# Fitting a helical minibinder to the loops of a DUF4399 protein

This site on a DUF4399 domain-containing protein from a Gemmatimonadota bacterium posed a problem of mixed chemistry. It consisted of loops, where prolines and aliphatic side chains lay beside aspartates and exposed backbone groups. A binder had to cover the greasy parts without stranding the polar ones.

Target sequence: MVLGCGGGGDTQEADAGMAEEAAVPARVTITQPADGAVVDAGPVLFVMETEGLEIVEAGNMNPGTGHHHLVVNGDIDWALPVPNDPGVHYHMGLAQTEFTIEDLTPGEHRVISVVADGVHIPLDPPVADTITITVR

Starting minibinder, 75 residues: QERERERERERDIEEMEEFVRKGYELLRQQVDDPKMLAPIVVSWFEKKFPKRIGRPPSPEVYYYFLLLLSRLLSQ

Computed backbone of the complex, before any changes:
Amino acid sequence: MVLGCGGGGDTQEADAGMAEEAAVPARVTITQPADGAVVDAGPVLFVMETEGLEIVEAGNMNPGTGHHHLVVNGDIDWALPVPNDPGVHYHMGLAQTEFTIEDLTPGEHRVISVVADGVHIPLDPPVADTITITVR
Amino acid sequence: QERERERERERDIEEMEEFVRKGYELLRQQVDDPKMLAPIVVSWFEKKFPKRIGRPPSPEVYYYFLLLLSRLLSQ
């Protein structure tokens, strides 16, 4: 402060209070397919949109970043890394925001999109969205 | 009182072992450098295990965690 101190020597409290106008909360939404959609057998494209975080490749541990996983007909233990079981967990480790699942069987499927950190631990607080679709 | 705390500690140790073995297996699949695995597991445990049991681990539980981790890393 004394000399326009380079570390923001002005009263940080006042500026922090003004700048506490919040960062956008982290959020993910599966925008395609729509929740409740009925789709034909074959490849199904899932599209995720995010807000309040940056999607990066797996391995990147920077705060405010993550990458997508899809979990089909499975539950998430929020304290553990997301597993990679074939047919249940799908991993977008190259910062993809879309993913095509090719092996969905006919019937109803519950699909969770979850954002995890660079070692695949779900973010805290959770950044996830769940839809149900029916494959014909 | 003392029996109750002993039972809680024993439950927490059992919970710790189950939690750590599963988390360790998943983390080791993702971390290339074994020297980096240990601090990642410690950071994960410290962040997540208290939430799993609803309280901080006692010093004894934490000691047994470190022993388990040491054995896992030596495999």
């Amino acid at each position: 402060m004394v000399l326009g101190c380079g570390g923001g020597g002005d009263t940080q409290e006042a500026d922090a209070g003004m700048a506490e106008e919040a960062a956008v909360p982290a959020r993910v939404t599966i925008t395609q397919p729509a929740d409740g959609a009925v789709v034909d057998a074959g490849p199904v494209l899932f599209v995720m949109e995010t807000e309040g975080l940056e999607i990066v490749e797996a391995g990147n541990m920077n705060p405010g970043t993550g990458h997508h996983h899809l979990v089909v007909n499975g539950d998430i233990d929020w304290a553990l890394p997301v597993p990679n079981d074939p047919g249940v967990h799908y991993h977008m480790g190259l910062a993809q925001t879309e993913f095509t699942i090719e092996d969905l069987t006919p019937g109803e499927h519950r699909v969770i999109s979850v954002v995890a950190d660079g070692v695949h631990i779900p973010l805290d607080p959770p950044v996830a969205d769940t839809i149900t679709i029916t494959v014909r | 009182q003392e029996r109750e705390r002993e039972r809680e500690r024993e439950r927490d140790i059992e919970e710790m072992e189950e939690f750590v073995r599963k988390g360790y297996e998943l983390l080791r699949q993702q971390v290339d450098d074994p020297k980096m695995l240990a601090p990642i597991v410690v950071s994960w445990f410290e962040k997540k295990f208290p939430k799993r049991i609803g309280r901080p681990p006692s010093p004894e539980v934490y000691y047994y965690f470190l022993l388990l981790l040491s054995r896992l890393l030596s495999q």

Every structure and effect on binding described here came from computation, not experiment. Each step made one or more substitutions in the best design so far and was compared with it.

## The face over target A79 to P83

The first step was W44Y, in binder helix 2. The tryptophan hydrogen-bonded to the backbone of target A79 and lay against target L80 and I121. The variant was predicted to bind far less tightly than the start, and no reliable binding mode emerged. Tyrosine can also donate a hydrogen bond, but probably could not match the indole's geometry and breadth.

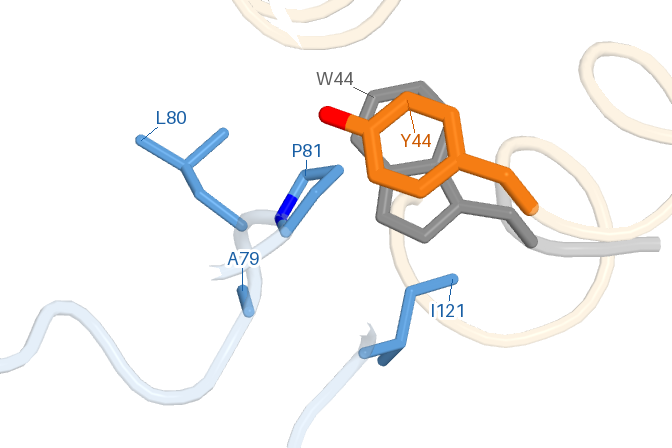
W44Y beside target A79, L80, P81 and I121, with the old side chain gray, the new one orange and target residues blue. Dashes in these pictures mark polar contacts in a single prediction; the description keeps to bonds found in a majority of the models.

Next came F19I with L26F, in helix 1, where F19 covered target A79 and L80 and L26 met target P81 and P83. Versus the start, the pair was computed to bind much worse. The binder could not be placed with confidence, and either substitution might have been responsible.

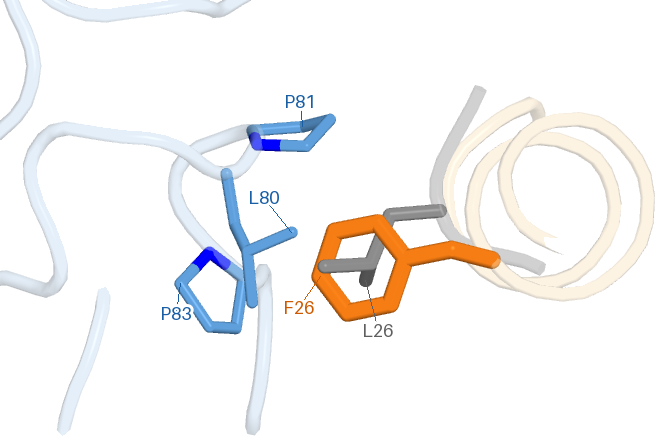
L26F with target L80, P81 and P83.

## Outside the contact surface

R71L changed a helix 3 arginine that had no consistent contact with the target. With it, predicted binding went up, and R71L was carried forward. The leucine made no lasting contact either, so the interface did not explain the gain.

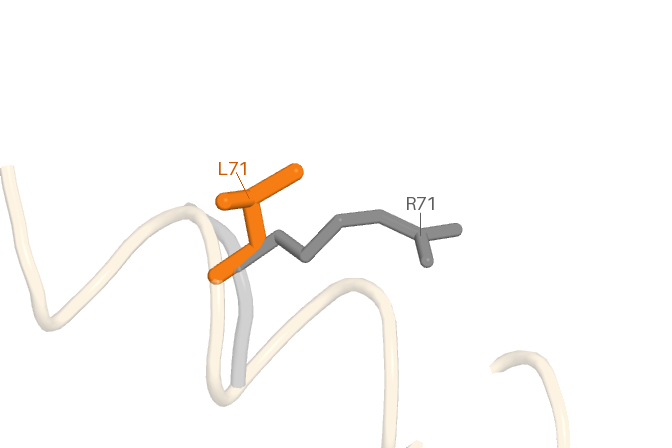
R71L, with no target residue near enough to draw.

P34K replaced a helix 2 proline that also lacked a regular target partner. This variant was expected to bind more tightly than the best design so far, and P34K was kept. The lysine found no partner of its own. Removing proline's backbone constraint may have let the helix settle differently.

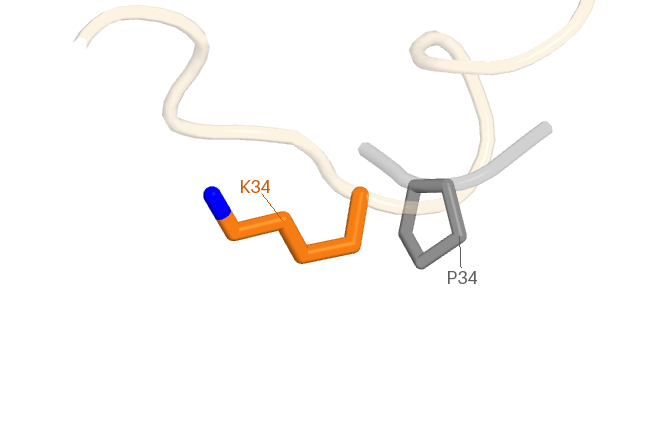
P34K, with no target residue in drawing range.

## Around target H120 and A79

Q30W altered a helix 1 glutamine that, in the best design so far, hydrogen-bonded to the backbone of target V82 and rested on target H120. Versus that design, modelled binding was far worse. No trustworthy pose remained, plausibly because the indole was too bulky and could not reproduce the amide's bond.

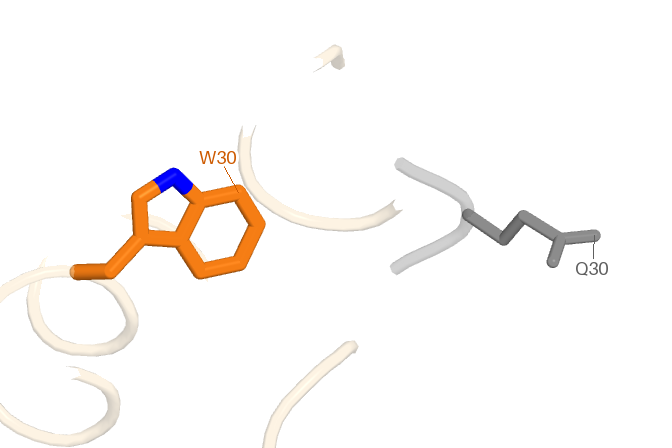
Q30W, with the old binder laid onto the new pose and no target residue close enough to show.

K48I replaced a helix 2 lysine that leaned on target A79. Predicted binding dropped sharply, and the complex had no dependable arrangement. Isoleucine branches close to the backbone and reaches less far than lysine, which may have made it an awkward fit.

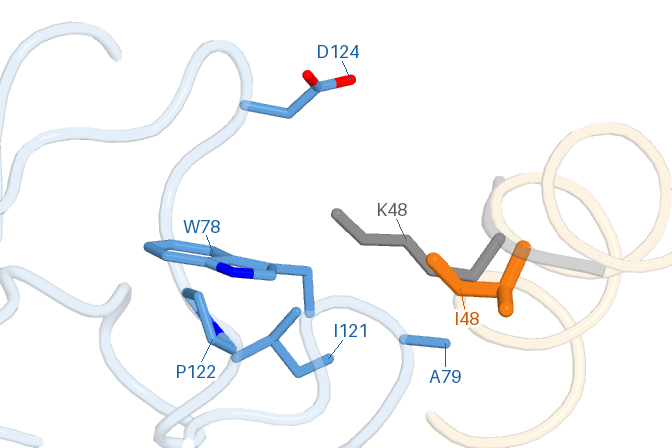
K48I with target W78, A79, I121, P122 and D124.

Another step combined F19I, over target A79 and L80, with Q30S, at the contact with target V82 and H120. The variant was predicted to bind much less tightly than the best design so far. Binder I19 only grazed target L80, and S30 only brushed target V119 and H120. Both smaller side chains seemed to fall short, although their effects could not be separated.

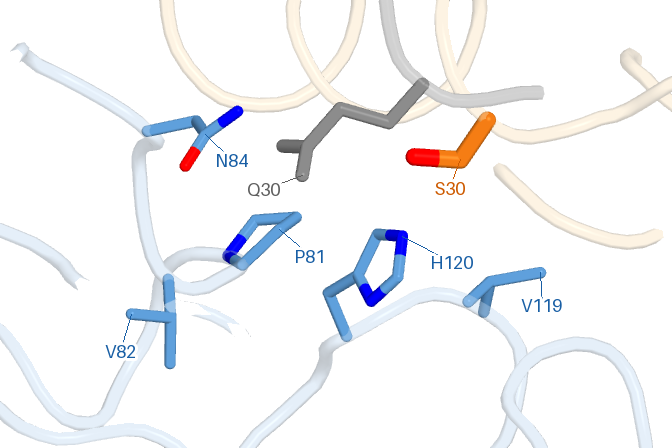
Q30S with target P81, V82, N84, V119 and H120.

## On and off the binding face

F49L changed a helix 2 phenylalanine with no persistent target contact. Versus the best design so far, it was computed to bind better, and it was retained. Leucine had no such contact either, so any benefit was presumably indirect, perhaps through the binder's own packing.

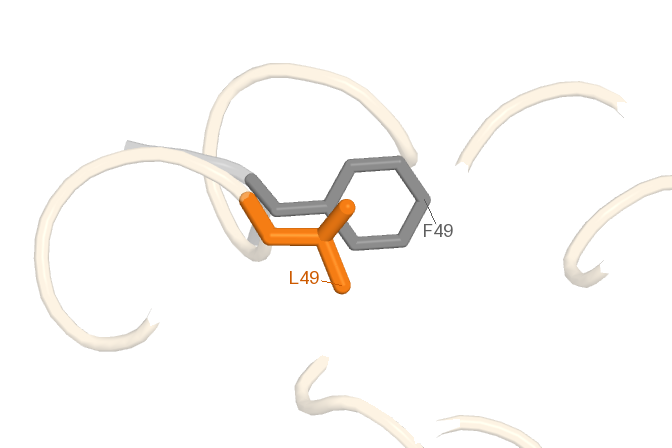
F49L, with no target residue close enough to appear.

L26I swapped the helix 1 leucine on target P81 and P83 for its isomer. Predicted binding rose, and L26I joined the design. Isoleucine touched the same prolines, while binder W44 gained contact with target P81. The earlier phenylalanine had come paired with F19I, so only this step isolated the position. It suggested that a small change of shape could adjust how the binder sat on the loop.

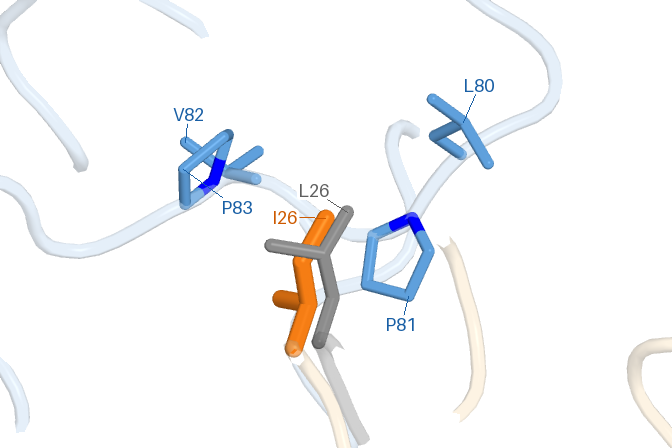
L26I with target L80, P81, V82 and P83.

F19L and L27I were then made together in helix 1, where F19 lay on target A79 and L80 and L27 on target P81. The variant was expected to bind far less tightly than the best design so far. Binder I27 still met P81, but L19 held only A79. Losing the ring's coverage of L80 was a plausible cause, consistent with both F19I pairs, though F19 was never changed alone.

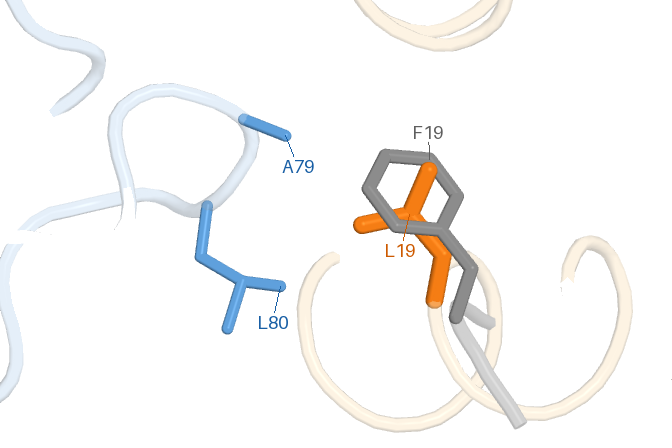
F19L with target A79 and L80.

## Charges at and beyond the interface

R52E reversed the charge of a helix 2 arginine that formed a salt bridge with target D77. Versus the best design so far, it was modelled to bind much worse. The glutamate merely skimmed target A79, and was probably repelled by D77. New contacts elsewhere did not compensate: binder I26 reached target L80, Q30 reached target N84, and K47 formed a salt bridge with target D117.

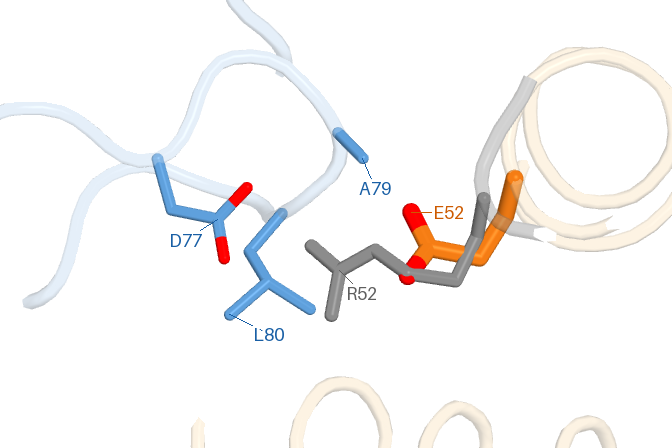
R52E with target D77, A79 and L80.

E60A removed a helix 3 charge that had no stable partner on the target. Predicted binding stayed about level, so E60 remained. The alanine likewise did not engage the target, suggesting that this side chain mattered little to the interface.

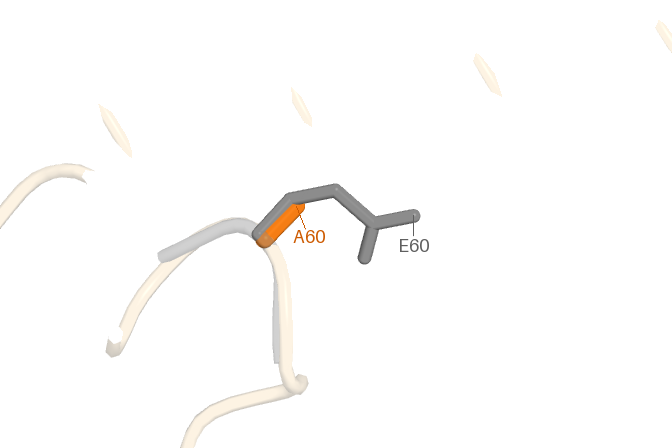
E60A, with no target residue near enough to include.

## Across the loops, from target V119 to L80

I40V shortened a helix 2 isoleucine that sat against target V119. The variant was predicted to bind about as well as the best design so far, and I40 stayed. Valine preserved the contact, and binder Q30 gained a backbone hydrogen bond to target H120. The extra carbon appeared dispensable.

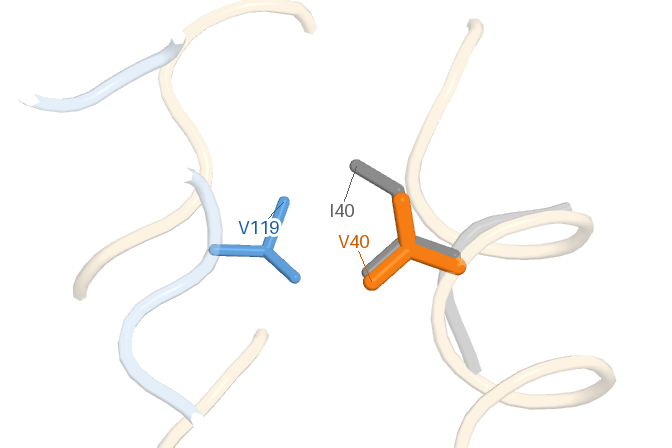
I40V with target V119.

Q30E put a carboxylate in place of the amide that bonded to the backbone of target V82 and lay against H120. Versus the best design so far, computed binding was far worse. Glutamate still touched H120 but lost the hydrogen bond. Since it resembles glutamine in shape but cannot donate when charged, the position probably needed a well-placed donor, which would also fit the tryptophan and serine results.

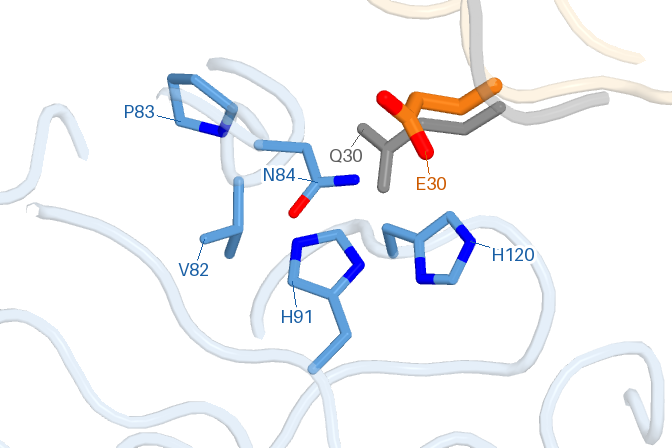
Q30E with target V82, P83, N84, H91 and H120.

G23L added a side chain where a helix 1 glycine lightly touched target L80 and P81. Predicted binding fell steeply, and no convincing pose was found. Glycine probably allowed the helix to approach the loop closely, leaving too little room for leucine.

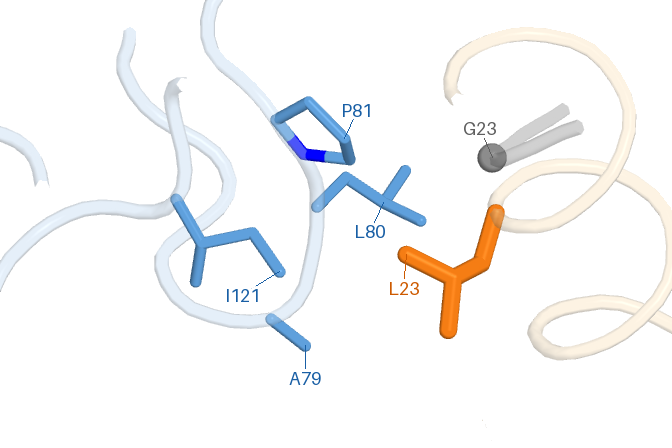
G23L with target A79, L80, P81 and I121.

## The edge near target I121 and D124

K48Y and K51R replaced two helix 2 lysines, the first resting on target A79 and the second forming a salt bridge with target D124. The variant was expected to bind more tightly than the best design so far, and both substitutions were kept. Binder Y48 spanned target A79 and I121, while R51 maintained the bridge. Binder K47 also settled against target D124, Q30 gained a backbone hydrogen bond to target H120, and W44 traded target P81 for L80. Tyrosine may have supplied reach that isoleucine lacked at position 48, but its share could not be separated from that of K51R.

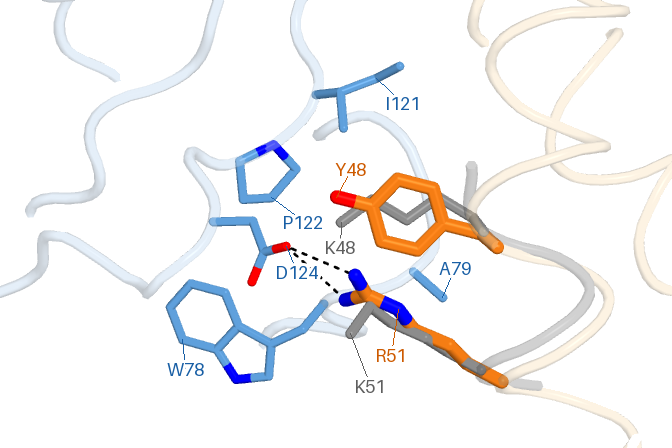
K48Y and K51R with target W78, A79, I121, P122 and D124.

## The whole interface

The best design overall carried L26I, P34K, K48Y, F49L, K51R and R71L. It was predicted to bind far better than the start, with a confidently modelled interface.

Final sequence: QERERERERERDIEEMEEFVRKGYEILRQQVDDKKMLAPIVVSWFEKYLPRRIGRPPSPEVYYYFLLLLSLLLSQ

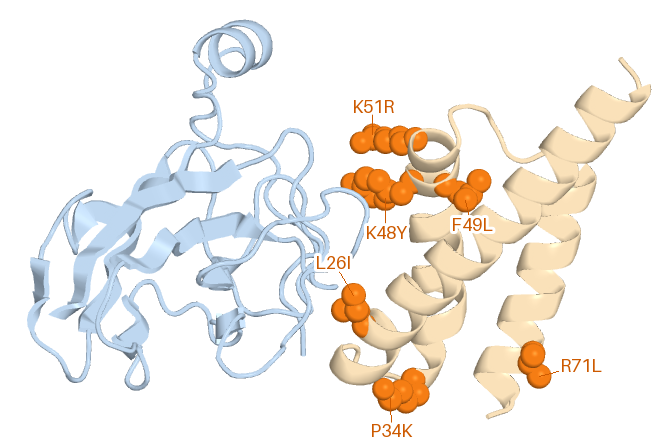
The final complex, with the target pale blue, the binder pale orange and side chains that differ from the start as orange spheres.

The predictions favored a closely fitted hydrophobic face. Binder W44 and probably F19 needed to stay large and aromatic over target A79 and L80, with the indole also bonding to the A79 backbone. Aliphatic I26 and L27 suited the target's prolines, either isoleucine or valine served at binder position 40, and G23 apparently left room for the loop.

Around that face, they favored glutamine at binder position 30 for the target V82 backbone, positive side chains at 51 and 52 for target D124 and D77, and tyrosine at 48, at least alongside R51. Binder K34, L49 and L71 improved predicted binding without steadily touching the target. The things to avoid were an acid or a bulky ring at 30, an acid at 52, bulk at 23, tyrosine at 44, isoleucine at 48 and, less certainly, an aliphatic residue at 19.